Q: The target is a DUF1840 domain-containing protein from Burkholderiales.

Target sequence: MLYRFKSKACGDVVMLEPTGRRVLEILGKDPDGPGIILPEQMPTAIEALQAAVAAEEAEAERQRQEAQARGEAPPVPCEERVPLRTRVAPFIDMLRHSLREQTEVVWGV

Starting binder: SKERRKRLKKRLKELAKIIIKLYNSFKMRGIISEEEAEEIANAMKNFIENGASLMKSLMKIEEKYGNSALGQLILIGEEIDAVRKELKELDQ

A model of the two together, with the target as the first chain:
């Protein structure tokens, strides 16, 4: 299933269900229905996405340091999965454009 | 199983349609440059012909050009890679 986010400020952003669901959950939005992000909500939405990215990167660093302390080989995360930073970047850019143009982002409509 | 293999093949075709449609939209709307479009097309060709990872190839292109819109293609490429891997495991 496909999430399609729309804004008058830029082209659509398309996400497959796992990523779209995760993004909406980070933002506290209902992943199973239509929704909207108003311009006044966009700074907080961007901060929430950036905080989720920072948390993932911090946890990956902690796990690497713990594996090293145990004498184990560190995990190789970049080669196995697309990092959250990459997953959310097009949507953060959509939010930035939409905030600049003072127009909403909508989905499920 | 034969039913699982059939579902995976159908999903692969569906994902291929999605990524091609998005790629053509990016070209038509000028979201990617001619240089980016050529490299992305080569990545898709290498995936088909040489078994290269579509996700990893697209990530390198995104890194090279700094174009965050390519994240949309990368995520579809990730799923395409995963489905092809599952199909290969069923054929063993």
């Amino acid at each position: 299933m496909l999430y399609r986010f729309k804004s008058k400020a830029c082209g659509d952003v398309v996400m497959l269900e796992p990523t779209g669901r995760r993004v909406l959950e980070i933002l506290g939005k209902d992943p199973d229905g239509p929704g909207i992000i108003l311009p006044e909500q966009m700074p907080t939405a961007i901060e929430a996405l950036q905080a989720a990215v920072a948390a993932e990167e911090a946890e990956a660093e902690r796990q690497r340091q713990e594996a090293q302390a145990r004498g184990e080989a560190p995990p190789v995360p970049c080669e196995e999965r697309v990092p959250l930073r990459t997953r959310v970047a097009p949507f953060i850019d959509m939010l930035r454009h939409s905030l600049r143009e003072q127009t909403e982002v909508v989905w499920g409509v | 199983s034969k039913e699982r293999r059939k579902r995976l093949k159908k999903r692969l075709k569906e994902l291929a349609k999605i990524i091609i449609k998005l790629y053509n939209s990016f070209k038509m709307r000028g979201i990617i440059s001619e240089e980016e479009a050529e490299e992305i097309a080569n990545a898709m060709k290498n995936f088909i012909e040489n078994g290269a990872s579509l996700m990893k190839s697209l990530m390198k292109i995104e890194e090279k050009y700094g174009n965050s819109a390519l994240g949309q293609l990368i995520l579809i490429g990730e799923e395409i890679d995963a489905v092809r891997k599952e199909l290969k495991e069923l054929d063993q």

A: All structures and binding effects discussed here are computed predictions, not measurements.

Q: The first mutant changes binder Arg29 to Thr and Glu78 to Met. What happens?

A: Arg29, in helix 1, grazes target Gly11 and Asp12. Glu78, in helix 4, rests against target Val82, hydrogen-bonds to its backbone and forms a salt bridge with target Arg87. Predicted affinity decreases sharply, and no reliable pose emerges. Methionine cannot form that bridge, though either edit could be responsible. The starting binder remains the working design.

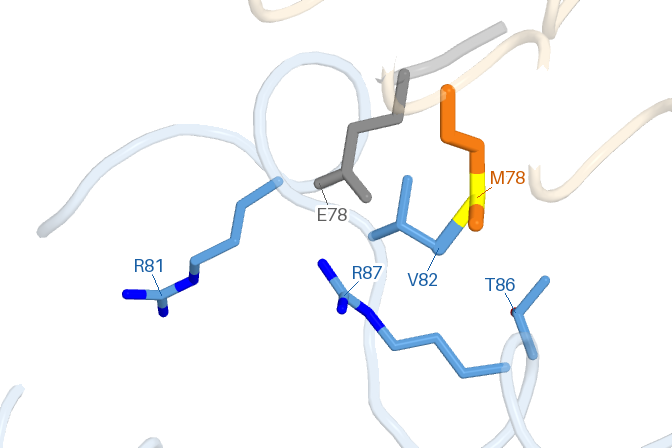
Glu78 to Met near target Arg81, Val82, Thr86 and Arg87, with the old side chain gray, the new one orange and target residues blue. The close-ups each come from a single predicted structure, whose polar contacts are dashed; the text goes by what most predictions agree on, which may be fewer bonds.

Q: What about Met55 to Pro with Leu75 to Ala?

A: Met55, in helix 3, touches target Val82, while Leu75, in helix 4, meets target Thr19, Val82 and Arg87. The pair is predicted to weaken binding greatly, leaving the binder's placement uncertain. Proline may disrupt helix 3.

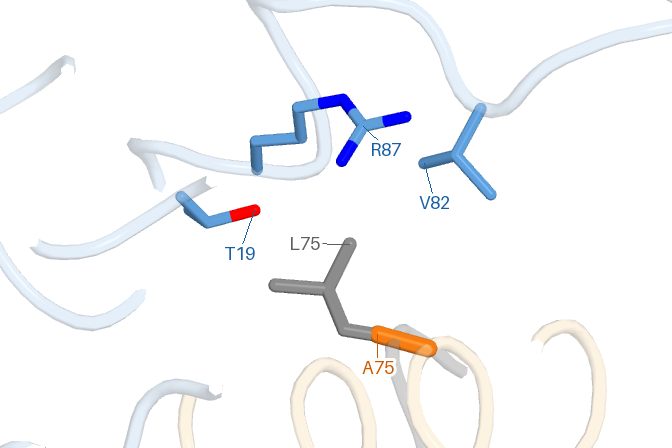
Leu75 to Ala, overlaid on the earlier pose, with target Thr19, Val82 and Arg87.

Q: And Leu75 to Trp with Glu78 to Lys?

A: Both original residues contact target Val82 and Arg87. Predicted affinity decreases, without a dependable pose. Tryptophan may crowd the site, and lysine may repel the arginine.

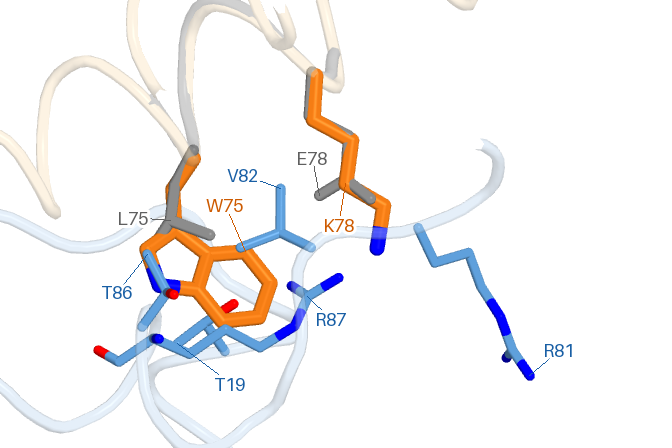
Leu75 to Trp and Glu78 to Lys, overlaid on the earlier pose, with target Thr19, Arg81, Val82, Thr86 and Arg87.

Q: How does binder Glu79 to Trp fare?

A: This helix 4 glutamate lies against target Leu16. The edit is predicted to diminish binding severely. The new contacts are uncertain, but the large ring may not fit.

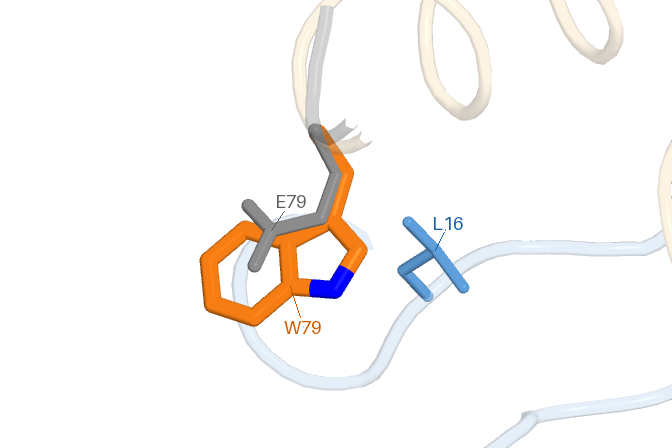
Binder Glu79 to Trp, overlaid on the earlier pose, with target Leu16.

Q: What does Glu78 to Val do?

A: It replaces the partner of target Val82 and Arg87, and predicted affinity decreases steeply. No convincing complex forms. As a lone edit, it suggests that the salt bridge and backbone hydrogen bond matter, although valine also suits helices poorly.

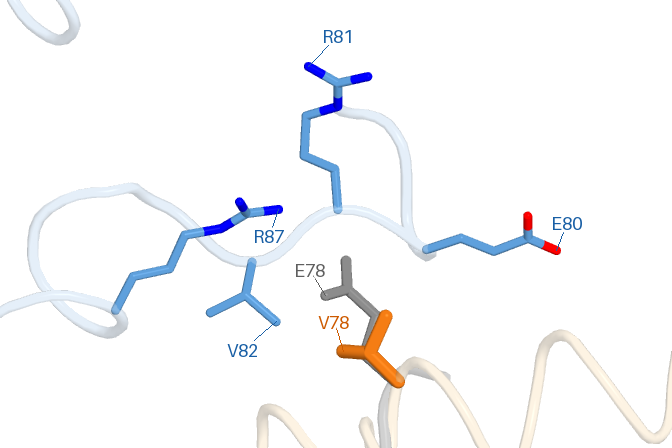
Glu78 to Val with target Glu80, Arg81, Val82 and Arg87.

Q: And Gln72 to Tyr?

A: Gln72, in helix 4, sits against target Val13 and Pro90 and hydrogen-bonds to the backbone of target Val14. Tyrosine is predicted to weaken binding greatly, with no clear docking. Its ring probably cannot reproduce the amide's bond to that strand.

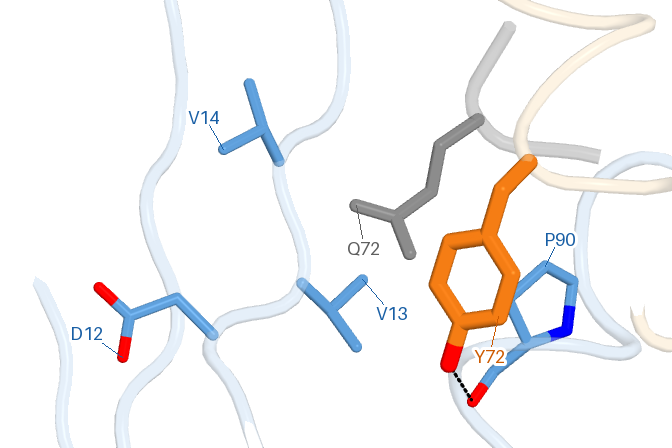
Gln72 to Tyr with target Asp12, Val13, Val14 and Pro90.

Q: What about Leu15 to Val with Ile18 to Glu, in helix 1?

A: Leu15 touches target Leu16, and Ile18 touches target Leu2. Predicted affinity decreases sharply, and the pose is unresolved. Shortening one side chain and charging the other plausibly spoils hydrophobic packing.

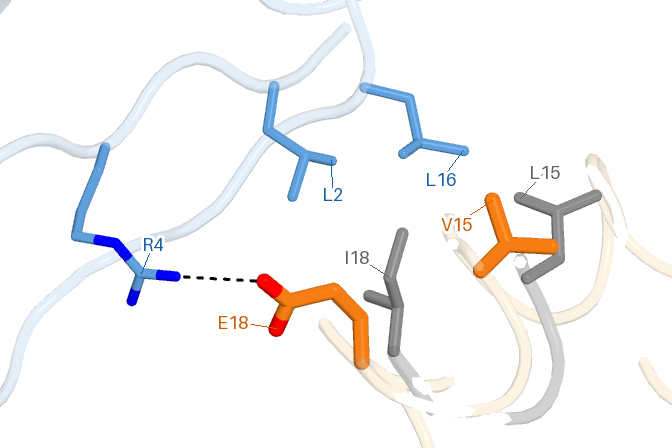
Leu15 to Val and Ile18 to Glu with target Leu2, Arg4 and Leu16.

Q: Suppose the binder takes Gln72 to Leu and Glu79 to Phe?

A: Gln72 bonds to target Val14, and binder Glu79 leans on target Leu16. Together the edits are predicted to diminish binding greatly, with no trustworthy pose. Losing the hydrogen bond and adding bulk could both contribute.

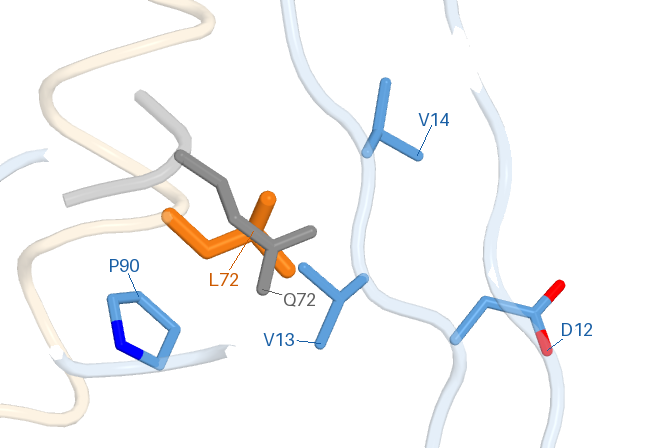
Gln72 to Leu with target Asp12, Val13, Val14 and Pro90.

Q: What comes of Met59 to Val with Gly71 to Tyr?

A: Met59, in helix 3, brushes target Val82 and Pro83, and Gly71, in helix 4, just reaches target Thr86 and Pro90. Predicted affinity is essentially unchanged. Tyr71 lies against target Thr86, Ala89 and Pro90, but Val59 makes no lasting contact. Binder Ser68 also loses target Ala89 and Asp93, and binder Ile74 loses target Val82. Gains and losses may cancel, and neither edit is kept.

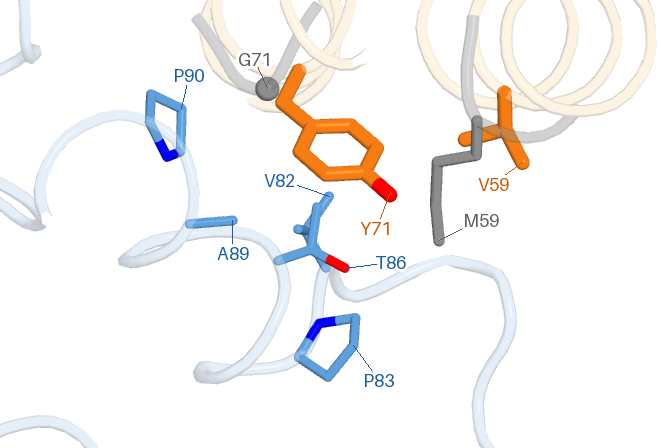
Gly71 to Tyr and Met59 to Val with target Val82, Pro83, Thr86, Ala89 and Pro90.

Q: And binder Val83 to Thr?

A: This helix 4 valine has no consistent contact with the target. The edit is predicted to weaken binding, and the pose becomes uncertain. The contacts do not explain why.

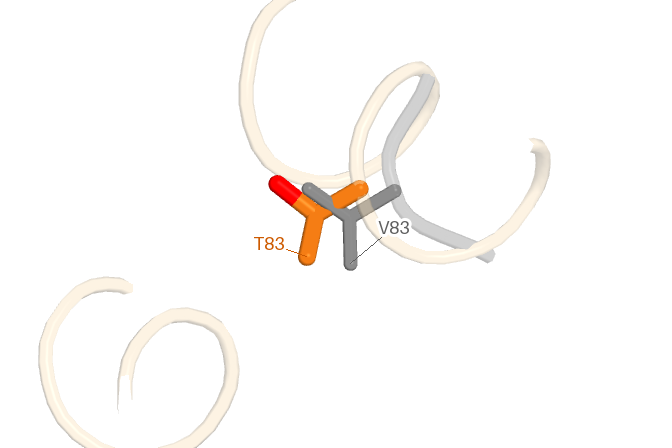
Binder Val83 to Thr, with no target residue near enough to draw.

Q: How about Met59 to Leu with Ile76 to Met?

A: Met59 skims target Val82 and Pro83, while Ile76, in helix 4, presses on target Leu16. Predicted affinity decreases greatly, with no reliable placement. Isoleucine's branched shape may matter, but the pairing leaves that open.

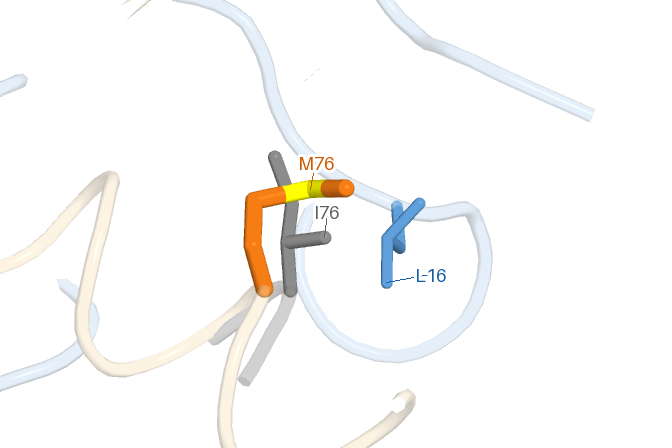
Ile76 to Met beside target Leu16.

Q: What does Ala69 to Ser do?

A: Ala69, in helix 4, lightly touches target Pro90. Serine is predicted to diminish binding sharply, and its contacts are unresolved. A short polar side chain may pack poorly there or destabilize the helix, though so faint a contact hardly explains the size of the effect.

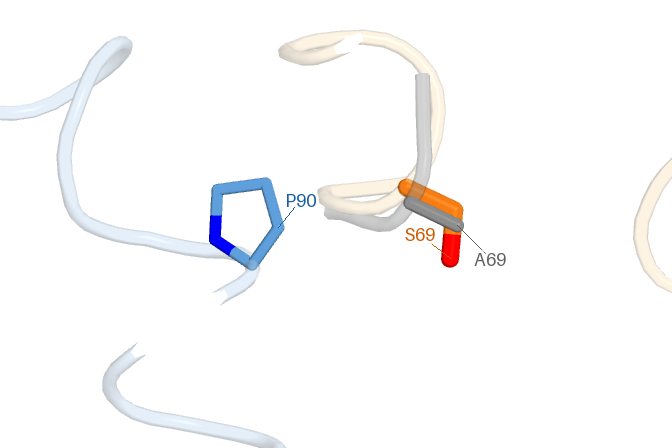
Ala69 to Ser beside target Pro90.

Q: And binder Glu79 to Phe by itself?

A: The glutamate's partner is target Leu16. Predicted affinity decreases steeply, without a settled pose. As with tryptophan, the aromatic bulk or the lost charge may be to blame.

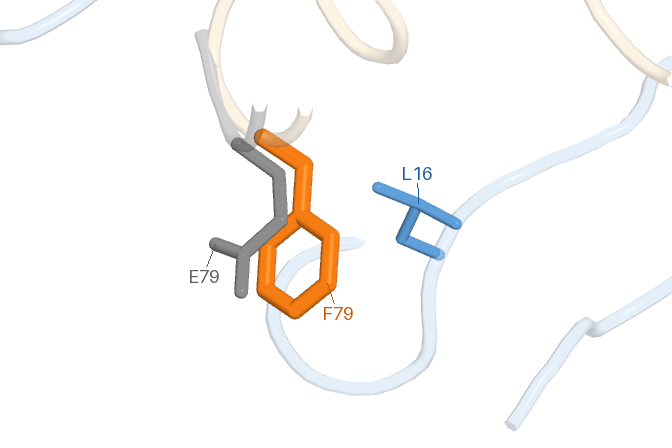
Binder Glu79 to Phe beside target Leu16.

Q: What about Ser68 to Asn with Gln72 to Ile?

A: Ser68, in helix 4, touches target Ala89 and hydrogen-bonds to target Asp93, while Gln72 bonds to target Val14. This mutant is predicted to weaken binding severely and cannot be placed reliably. Both hydrogen bonds may be disturbed.

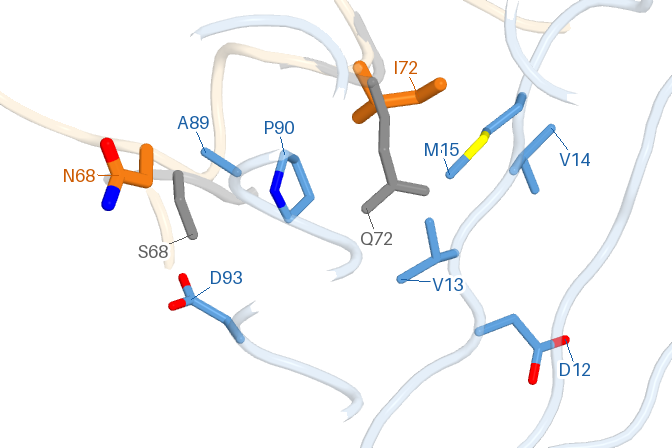
Gln72 to Ile and Ser68 to Asn with target Asp12, Val13, Val14, Met15, Ala89, Pro90 and Asp93.

Q: And Gln72 to Leu alone?

A: The glutamine contacts target Val13, Val14 and Pro90. Predicted affinity decreases greatly, leaving no clear pose. Since leucine is similar in size, the missing amide is the likely cause.

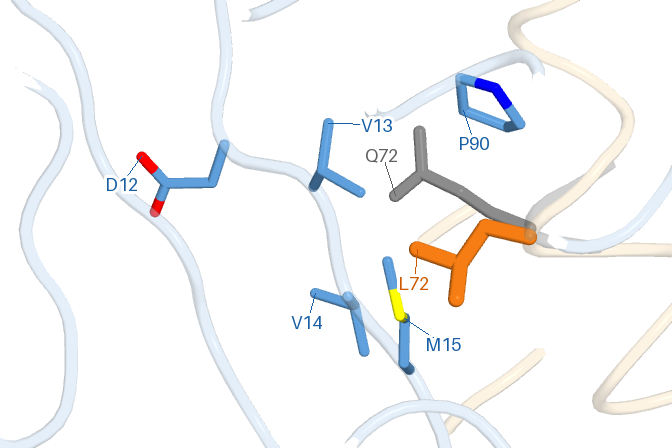
Gln72 to Leu, overlaid on the earlier pose, with target Asp12, Val13, Val14, Met15 and Pro90.

Q: How do Ser68 to Arg and Glu78 to Ile fare together?

A: Ser68 meets target Ala89 and Asp93, and Glu78 holds target Val82 and Arg87. The pair is predicted to diminish binding greatly, with uncertain docking. Losing the carboxylate may suffice, so the effect of Arg68 is unknown.

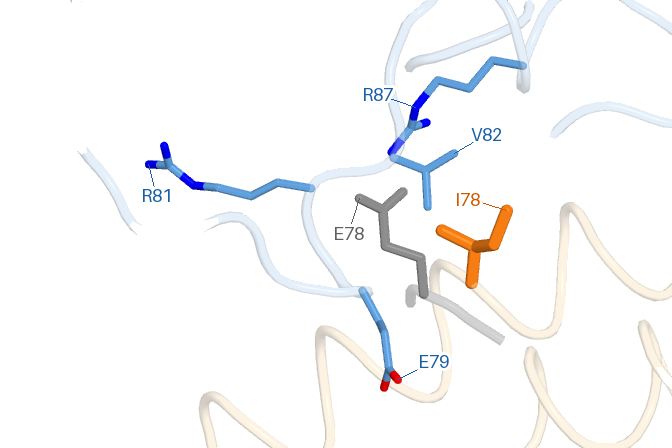
Glu78 to Ile with target Glu79, Arg81, Val82 and Arg87.

Q: And Arg29 to Ser with Glu78 to Phe?

A: Arg29 brushes target Gly11 and Asp12, and Glu78 bridges to target Arg87. Predicted affinity decreases sharply, and no credible pose appears. This fits a need for an acid at binder position 78, though Ser29 may contribute.

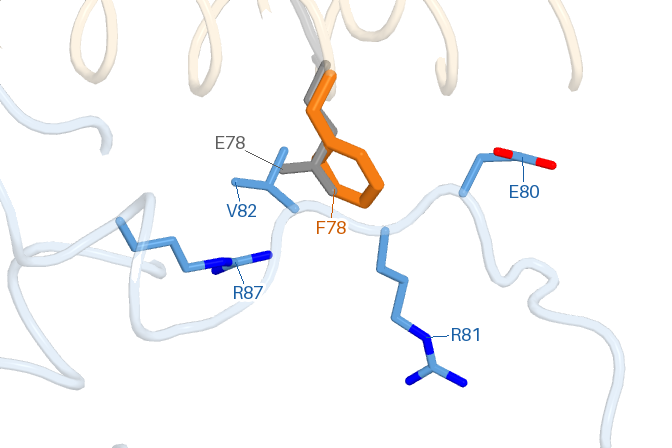
Glu78 to Phe with target Glu80, Arg81, Val82 and Arg87.

Q: What about Leu75 to Ala alone?

A: Leu75 sits against target Thr19, Val82 and Arg87. The edit is predicted to boost binding greatly, and this mutant becomes the working design. Ala75 only grazes target Leu16 and Arg87, so a smaller side chain may relieve crowding and let helix 4 seat better. That points to Pro55 as the problem in the earlier pairing.

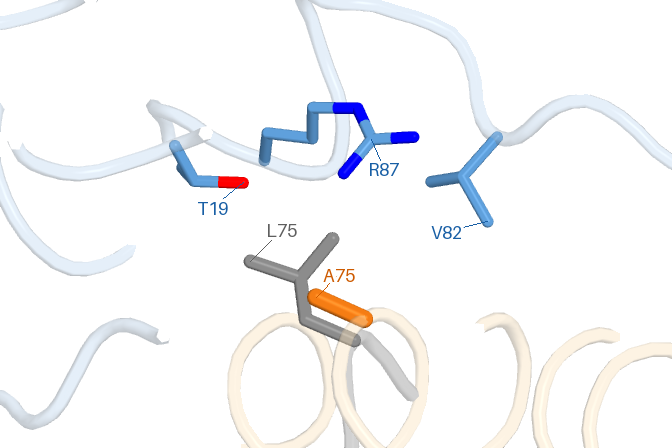
Leu75 to Ala with target Thr19, Val82 and Arg87.

Q: On that design, what do Ala69 to Gln and Ala82 to Asp do?

A: Ala69 just reaches target Pro90, and binder Ala82, also in helix 4, has no stable contact. The pair is predicted to strengthen binding, and both edits join the working design. Gln69 rests on target Pro90, while Asp82 forms a salt bridge with target Arg81 despite the like charge of target Glu79 nearby. Binder Arg29 now settles against target Gly11, and binder Ser68 loses target Ala89. The added packing, the bridge or both may explain the gain.

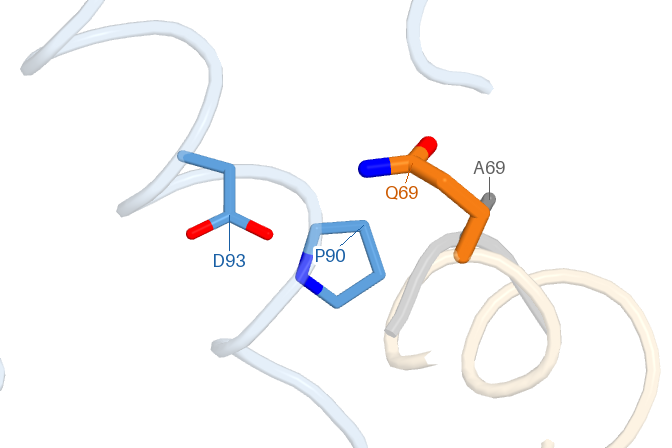
Ala69 to Gln with target Pro90 and Asp93.

Q: Which design is best overall?

A: The one carrying Leu75 to Ala, Ala69 to Gln and Ala82 to Asp. Its predicted affinity increases greatly over the start, and its interface is modelled with confidence.

Final binder: SKERRKRLKKRLKELAKIIIKLYNSFKMRGIISEEEAEEIANAMKNFIENGASLMKSLMKIEEKYGNSQLGQLIAIGEEIDDVRKELKELDQ

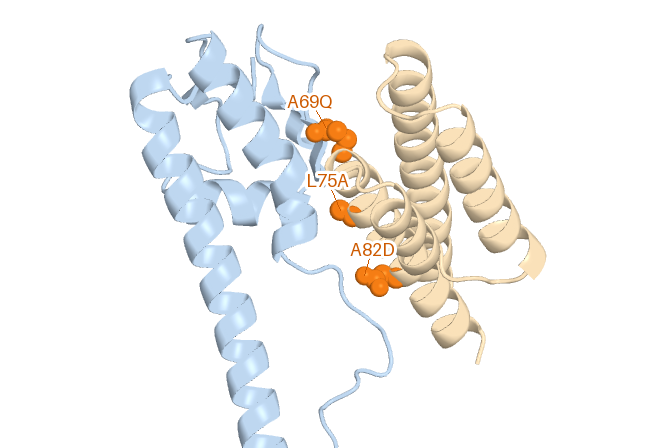
The final complex, with the target pale blue, the binder pale orange and side chains that differ from the start as orange spheres.

Q: So what does this target want from a binder?

A: The predictions favor two polar anchors on helix 4: Gln72, whose amide bonds to the backbone of target Val14, and Glu78, which bonds to the backbone of target Val82 and pairs with target Arg81 and Arg87. Between them, they favor a small alanine at position 75. Gln69 and Asp82 are favored as a pair.

In the modelled interface, the binder's hydrophobic Leu15, Ile18 and Ile76 cover target Leu2 and Leu16, while its Met55, Met59 and Ile74 cover the patch around target Val82. Binder Ser68 hydrogen-bonds to target Asp93, and binder Lys85 pairs with target Glu79, though no single edit tests these supporting contacts.

On the binder, the predictions disfavor hydrophobic replacements for either anchor, aromatic rings at 79, serine at 69, threonine at 83 and probably proline at 55. Here, a larger or greasier side chain is no guarantee of stronger predicted binding.